The target is the bacterial thiamine biosynthesis protein ThiS.

Target sequence: MISVRINGEQKTIEQSNVAELIEALGYAPDKVAVECNMVILGRNLWSGTTLRDGDILEIIGFVGGG

Starting nanobody, numbered sequentially rather than by an antibody scheme: EVQLVESGGGLVQAGGSLRLSCAASGFTGRVVLTTWYRQAPGKEREWVAAIDEDGDIIYADSVKGRFTISRDNSKNTVYLQMNSLKPEDTAVYYCNVQELGDGGDQNPYWGQGTQVTVSS

Predicted structure:
Amino acid sequence: MISVRINGEQKTIEQSNVAELIEALGYAPDKVAVECNMVILGRNLWSGTTLRDGDILEIIGFVGGG
Amino acid sequence: EVQLVESGGGLVQAGGSLRLSCAASGFTGRVVLTTWYRQAPGKEREWVAAIDEDGDIIYADSVKGRFTISRDNSKNTVYLQMNSLKPEDTAVYYCNVQELGDGGDQNPYWGQGTQVTVSS
């Protein structure tokens, strides 16, 4: 269990990487982008990106910008 | 050797336009994301717009409707068209490229930045 900030809200999560988190939150992977700790992550990088306690994430919709 | 060169910055009056270019060369892996960031004096760097390898685009809320990101693959160049510029857009603008290498390595690259100054 780790604590991360997602879209401005603190959450406790069980997932270990960005891909697992996006799936668990129910987002369609091809409809969102992810910013982790001020850096935009491409979709192909999500499974290789380990989530750590204190990470700050913004999940951003592609569809109409938001 | 990998190079990212930003250009097109300058001084412009509020309401004006500039077009930034990020010319890329030397990549051996797959470029999966190109992002424009900006950093104003005394502030943290922030993302502005990004385009992925599939052509999907995002904009920060502060620039939606004013900025347009595009890519010309024949020139290995990503553009940022900035219209209706405001003094708050004043910053050094950086391009960032994320490369996925043959071994699965994730490699970020940064340009040196180009200054944009918007006078009121």
């Amino acid at each position: 269990m780790i604590s991360v900030r997602i879209n401005g809200e603190q959450k406790t999560i069980e997932q270990s990487n960005v891909a697992e988190l996006i799936e668990a939150l129910g987002y369609a992977p091809d409809k969102v982008a992810v910013e982790c700790n001020m850096v935009i992550l491409g979709r192909n990088l999500w499974s290789g990106t380990t989530l750590r306690d204190g990470d700050i994430l913004e999940i951003i919709g592609f569809v109409g910008g938001g | 050797e990998v190079q990212l060169v930003e250009s097109g910055g300058g001084l412009v009056q509020a309401g004006g336009s500039l077009r930034l270019s990020c010319a890329a060369s030397g990549f051996t892996g797959r470029v999966v994301l190109t992002t424009w960031y900006r950093q104003a004096p005394g502030k943290e760097r922030e993302w502005v717009a990004a385009i992925d390898e599939d052509g999907d685009i995002i904009y920060a809320d502060s620039v939606k409707g004013r900025f347009t990101i595009s890519r010309d693959n024949s020139k290995n160049t990503v553009y940022l068209q900035m219209n209706s510029l405001k003094p708050e857009d004043t910053a050094v603008y950086y391009c960032n490229v994320q490369e996925l290498g043959d071994g699965g390595d994730q490699n970020p690259y940064w340009g040196q930045g180009t200054q944009v100054t918007v006078s009121s």

Every structure and binding outcome here comes from prediction, and none has been measured.

## Mutant 1: positions 30 and 33

The starting nanobody, our first template, receives lysine in place of Arg30 and histidine in place of Leu33. In CDR1, Arg30 grazes the target's Asn44, while Leu33 lies against its Ile40, Leu41 and Gly42. The pair is predicted to weaken binding. No reliable pose emerges; polar histidine may suit that nonpolar patch poorly, though either swap could be responsible.

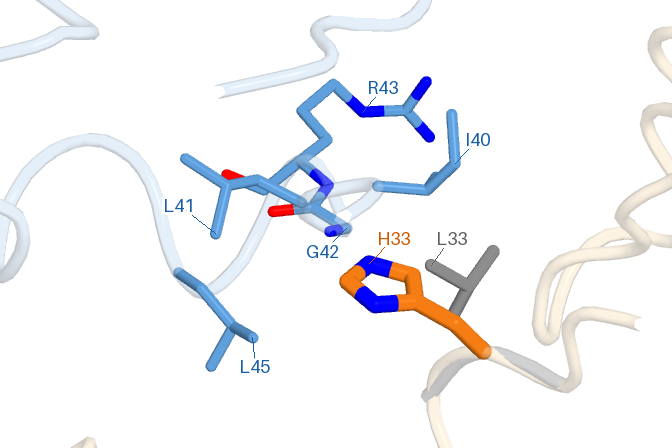
Histidine in place of Leu33, overlaid on the template's pose near target Ile40, Leu41 and Gly42, with the old side chain gray, the new one orange and target residues blue. The close-ups each come from a single predicted structure, whose polar contacts are dashed; the text follows the consensus of the predictions, so the two can differ.

## Mutant 2: position 58

Valine goes in place of Ile58, a CDR2 residue nestled against the target's Ala33, Ile40, Ile60 and Phe62. This is predicted to destabilize the complex. The pose becomes uncertain, perhaps because valine, one carbon smaller, underfills the hydrophobic site.

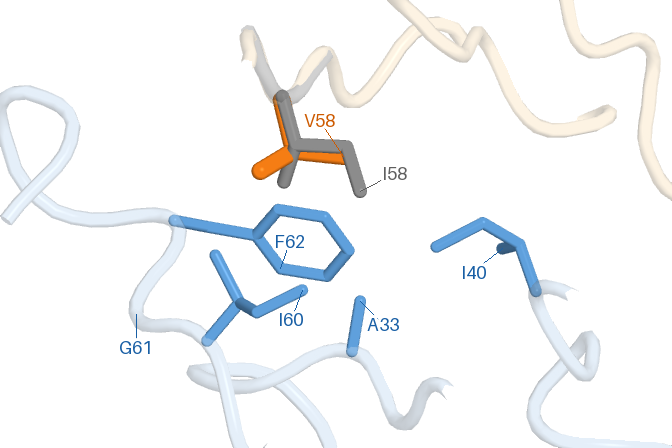
Valine in place of Ile58, overlaid on the template's pose near target Ala33, Ile40, Ile60 and Phe62.

## Mutant 3: positions 32 and 53

This mutant has tryptophan in place of Val32, which touches the target's Leu45, and serine in place of Glu53, which hydrogen-bonds to its Asn44. Predicted binding is essentially unchanged, and the template stays. The nanobody docks differently, with tryptophan against the target's Lys31, Val32 and Ala33 and serine making no lasting contact. The new packing may offset what is lost.

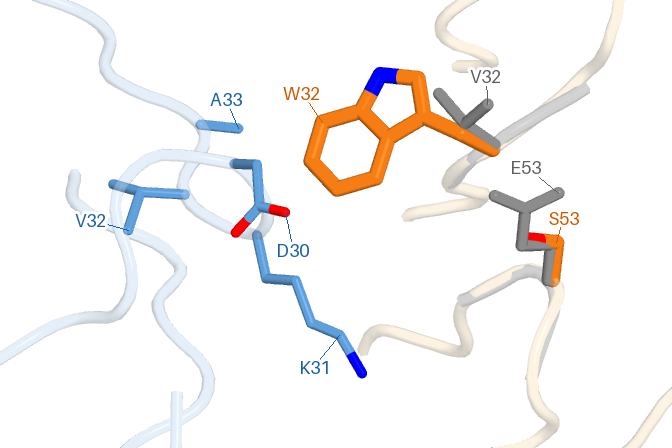
Tryptophan in place of Val32 and serine in place of Glu53, with the template overlaid on the new pose near target Asp30 to Ala33.

## Mutant 4: positions 58 and 106

Valine in place of Ile58 now accompanies phenylalanine in place of Gln106, a CDR3 residue that touches the target's Leu45 and hydrogen-bonds to its backbone. Together they are predicted to weaken binding. Again no pose is dependable. Valine alone had that effect, so little can be inferred about phenylalanine.

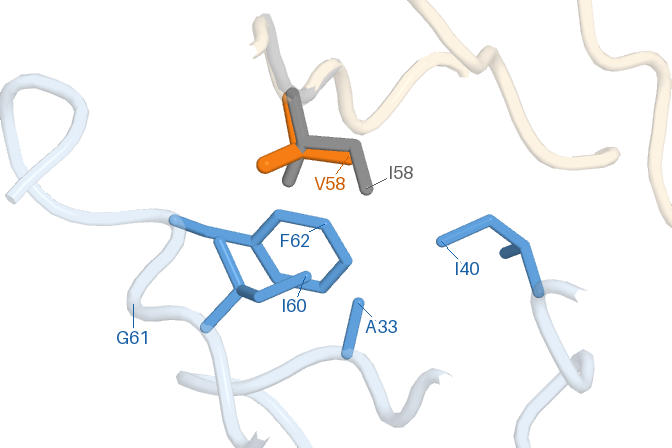
Valine in place of Ile58, overlaid on the template's pose beside target Ala33, Ile40, Ile60 and Phe62.

## Mutant 5: position 108

Serine goes in place of Pro108, a CDR3 residue with no lasting target contact. The swap is predicted to strengthen binding, and this mutant becomes the template. Serine makes no steady contact either, but the binder's Gln98 gains a hydrogen bond to the backbone of target Gly42. Meanwhile, its Leu33 and Thr35 lose touch with target Leu41 and Ile40, respectively. Removing proline's constraint may let the loop settle differently.

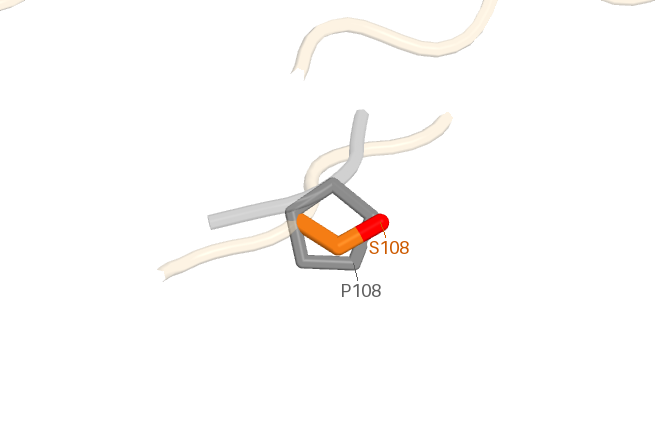
Serine in place of Pro108, with no target residue near enough to draw.

## Mutant 6: positions 58 and 103

Next come phenylalanine in place of Ile58, which touches the target's Ala33, Ile40 and Phe62, and aspartate in place of Gly103, which has no steady partner in the target. The combination is predicted to destabilize the complex. Phenylalanine misses Ile40, aspartate finds no partner, and the binder's Trp47 loses its hydrogen bond and packing with target Glu35. The ring may fit poorly, although aspartate could also restrict CDR3.

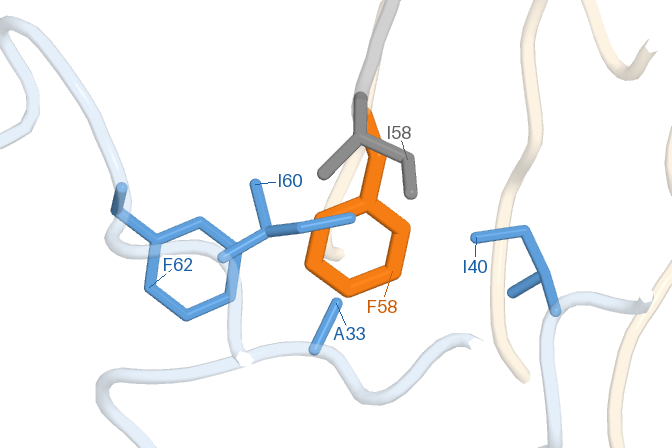
Phenylalanine in place of Ile58, with target Ala33, Ile40, Ile60 and Phe62.

## Mutant 7: positions 33 and 57

Here glutamine stands in place of Leu33, which rests on the target's Ile40 and Gly42, and proline in place of Ile57, which brushes its Phe62. The mutant is predicted to weaken binding greatly. No credible pose remains. Glutamine brings polarity to a nonpolar contact and proline may distort the CDR2 backbone, but their effects cannot be separated.

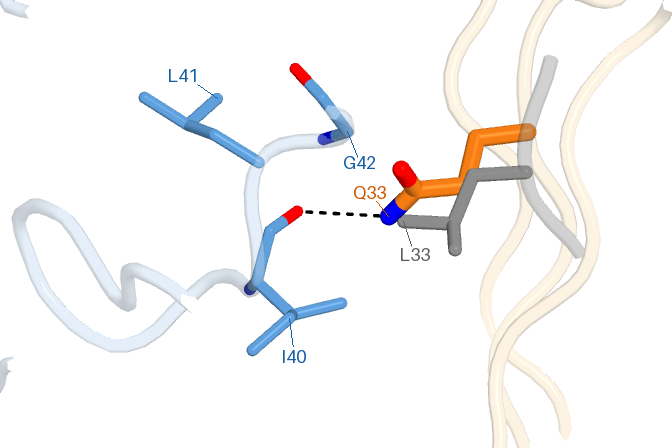
Glutamine in place of Leu33, with target Ile40, Leu41 and Gly42.

## Mutant 8: positions 33 and 56

The swaps are isoleucine in place of Leu33 and methionine in place of Asp56. Leucine touches the target's Ile40 and Gly42; aspartate forms a salt bridge with its Arg43, touches Phe62 and Gly66, and hydrogen-bonds to the Gly66 backbone. The pair is predicted to stabilize the complex, and both enter the template.

Isoleucine keeps only Gly42, and methionine just grazes target Asp30. Elsewhere the binder's Val32, Thr35 and Gln106 gain contacts with target Gly42, Ile40 and Thr49, respectively, while its Trp47 loses Glu35 and its Asp52 loses a salt bridge to Arg43. These mixed changes do not readily explain the gain.

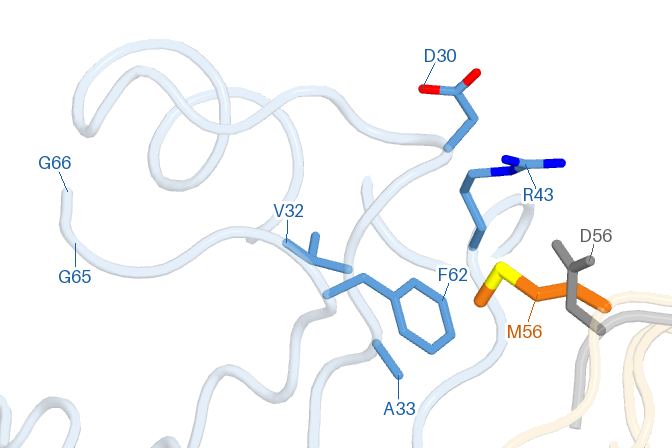
Methionine in place of Asp56, with target residues including Asp30, Arg43, Phe62 and Gly66.

## Mutant 9: positions 100 and 106

CDR3 receives valine in place of Leu100 and tyrosine in place of Gln106. Both old residues touch the target's Leu45; glutamine also touches Gly48 and hydrogen-bonds to Thr49 and the Leu45 backbone. These swaps are predicted to destabilize the complex severely. Valine only skims target Asn44. Tyrosine touches Asn44 and Leu45 and bonds to the Asn44 backbone, but abandons Gly48 and Thr49. The loop probably fits this helical stretch less well.

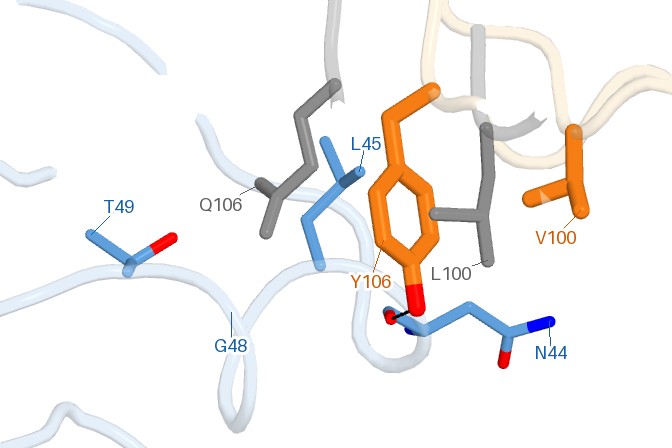
Valine in place of Leu100 and tyrosine in place of Gln106, with target Asn44, Leu45, Gly48 and Thr49.

## Mutant 10: positions 33 and 58

This mutant carries threonine in place of Ile33, which touches the target's Gly42, and tyrosine in place of Ile58, which touches its Ala33 and Phe62. It is predicted to weaken binding sharply. The pose is unresolved, plausibly because two aliphatic contacts acquire hydroxyl groups and change shape at once.

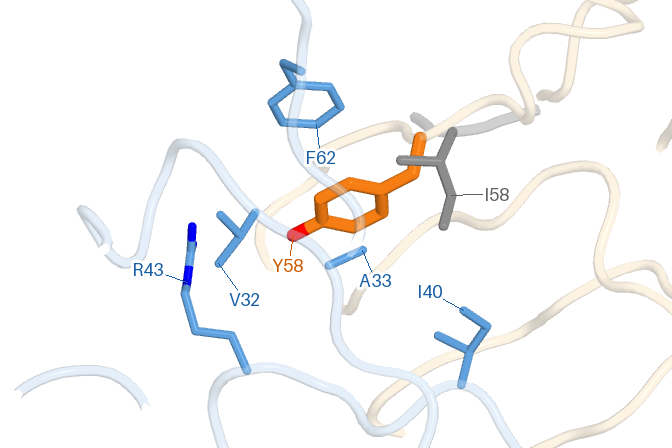
Tyrosine in place of Ile58, with target residues including Ala33, Ile40 and Phe62.

## Mutant 11: positions 30 and 35

CDR1 takes serine in place of Arg30, which grazes the target's Asn44, and isoleucine in place of Thr35, which touches its Ile40. The pair is predicted to destabilize the complex markedly. Serine has no steady contact, isoleucine still meets Ile40, and the binder's Gln106 loses its hydrogen bond to target Thr49. Such modest changes leave the size of the loss unexplained.

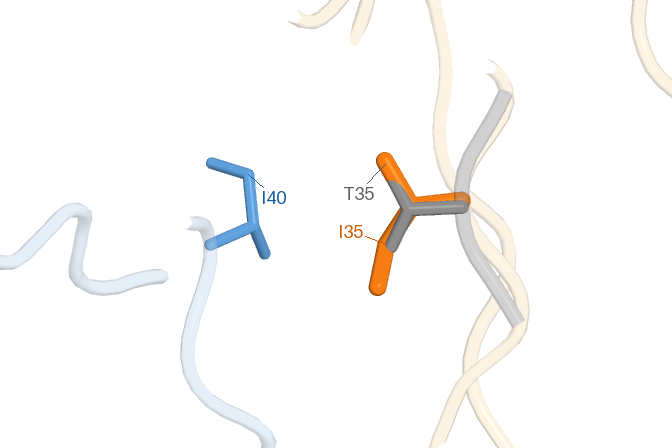
Isoleucine in place of Thr35, with target Ile40.

## Mutant 12: position 106

Asparagine goes in place of Gln106, which touches the target's Leu45 and Gly48 and hydrogen-bonds to Thr49 and the Leu45 backbone. Shortening this side chain is predicted to weaken binding. Both hydrogen bonds and the Leu45 contact survive, but Gly48 is lost, suggesting that glutamine's reach matters as well as its amide.

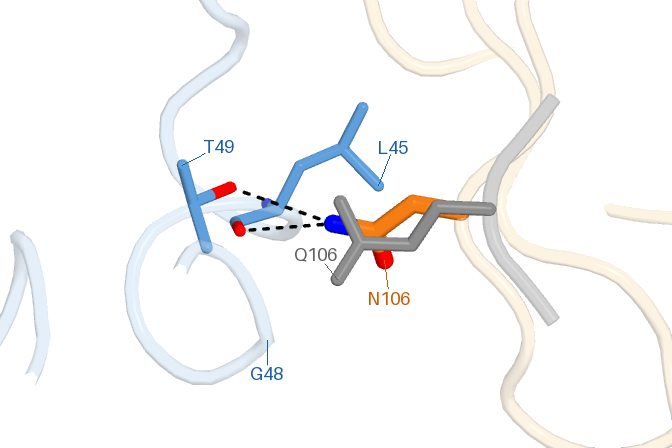
Asparagine in place of Gln106, with target Leu45, Gly48 and Thr49.

## Mutant 13: positions 54 and 102

Tyrosine goes in place of Asp54, a CDR2 residue salt-bridged to the target's Arg43, and proline in place of Asp102, which has no steady target contact. The result is predicted to strengthen binding and becomes the template. Tyrosine lies against Arg43 and hydrogen-bonds to Asn44, while the binder's Trp47 regains target Glu35. Aromatic rings pair well with arginine, but proline, though it makes no lasting contact, may contribute by stiffening CDR3.

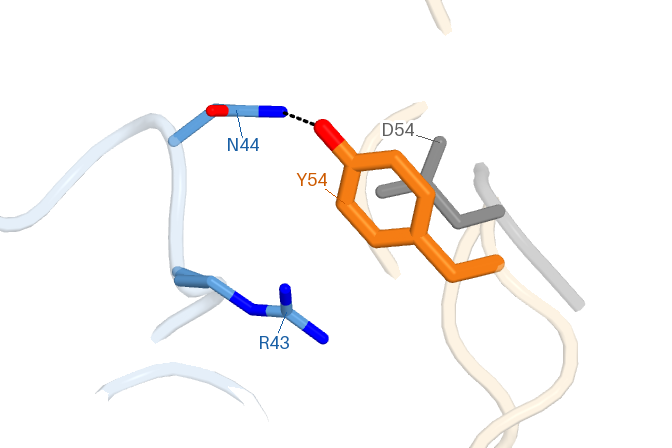
Tyrosine in place of Asp54, with target Arg43 and Asn44.

## Mutant 14: position 56

The single swap is tyrosine in place of Met56, which in this template touches the target's Ala33 and Phe62. It is predicted to destabilize the complex. Tyrosine keeps Phe62 but loses Ala33, so flexible methionine probably follows this surface better than a rigid ring.

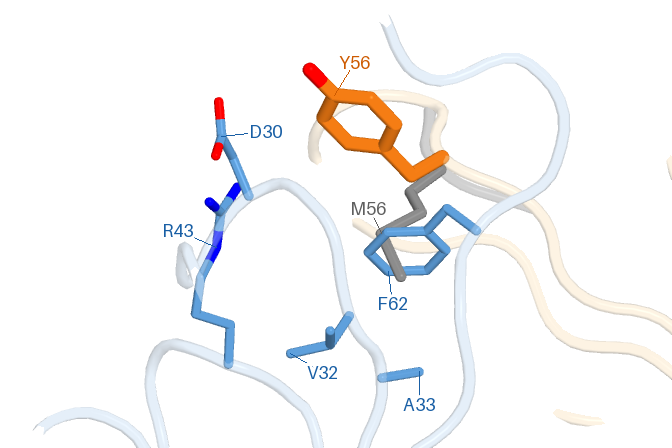
Tyrosine in place of Met56, with target residues including Ala33, Arg43 and Phe62.

## Mutant 15: position 58

Tyrosine in place of Ile58 now appears alone, where isoleucine touches the target's Ala33 and Ile40. This is predicted to weaken binding greatly. The ring meets target Val32 and Ala33 but leaves Ile40. Taken with the valine and phenylalanine mutants, this suggests a site closely matched to isoleucine's size and shape.

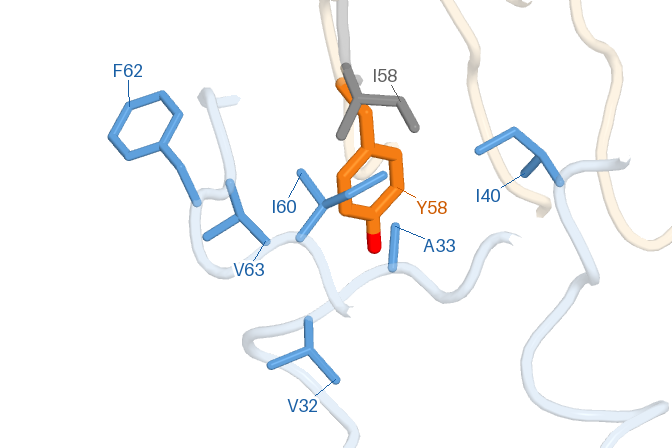
Tyrosine in place of Ile58, with target residues including Val32, Ala33 and Ile40.

## Mutant 16: position 33

Glutamine goes in place of Ile33, which rests on the target's Gly42. The swap is predicted to destabilize the complex severely. Glutamine keeps that contact and even hydrogen-bonds to the backbone of target Ile40. The bond probably cannot repay the cost of burying an amide, consistent with the losses in every mutant carrying a polar residue here.

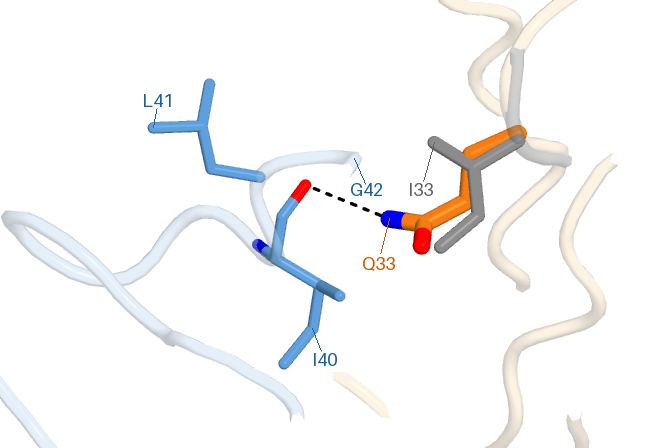
Glutamine in place of Ile33, with target Ile40, Leu41 and Gly42.

## Mutant 17: positions 54 and 56

CDR2 receives glutamate in place of Tyr54, which touches the target's Arg43 and hydrogen-bonds to Asn44, and tyrosine in place of Met56, which touches its Ala33 and Phe62. Together they are predicted to weaken binding sharply. Glutamate only brushes Arg43 despite its opposite charge, and the new tyrosine meets Arg43 and Phe62. The loss exceeds that from the position 56 swap alone, suggesting that Tyr54 matters in its own right.

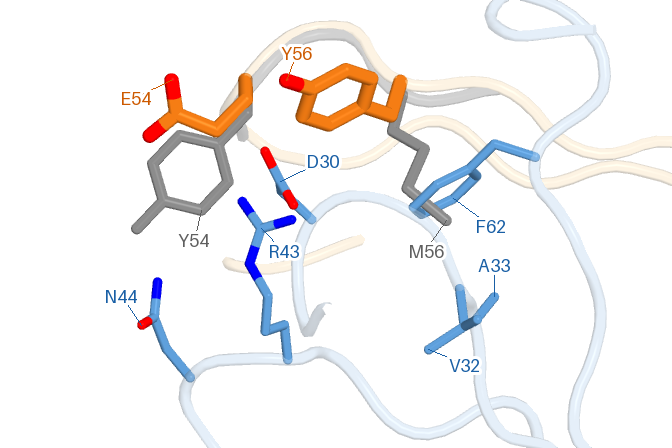
Glutamate in place of Tyr54 and tyrosine in place of Met56, with target residues including Arg43, Asn44 and Phe62.

## What the target favors

Mutant 13 is the best design overall, carrying Ile33, Tyr54, Met56, Pro102 and Ser108. It has a confidently modelled interface and is predicted to bind far more strongly than the starting nanobody.

Final sequence: EVQLVESGGGLVQAGGSLRLSCAASGFTGRVVITTWYRQAPGKEREWVAAIDEYGMIIYADSVKGRFTISRDNSKNTVYLQMNSLKPEDTAVYYCNVQELGPGGDQNSYWGQGTQVTVSS

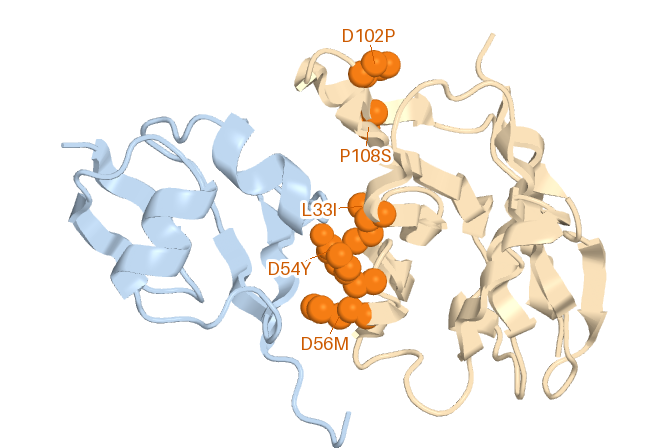
The final complex, with the target pale blue, the binder pale orange and side chains that differ from the start as orange spheres.

The predictions favor a close nonpolar fit: isoleucine at binder position 58 against target Ala33 and Ile40, flexible methionine at 56 against Ala33 and Phe62, and an aliphatic residue at 33 over Gly42. At the target's helical stretch, they favor tyrosine at 54 for Arg43 and Asn44, and retaining Leu100 and Gln106 around Leu45, with glutamine reaching Gly48.

Polar contacts complete the modelled interface. The binder's Tyr37 and Gln98 hydrogen-bond to the target backbone at Ile40, Gln98 also at Gly42, while its Trp47, Asp52 and Glu53 pair with target Glu35, Arg43 and Asn44, respectively. Away from the contact surface, serine is preferred to proline at 108.

The predictions disfavor polar residues at 33, smaller or aromatic ones at 58, tyrosine at 56 and a shorter amide at 106. An added hydrogen bond or a matching charge is not expected to make up for poor fit.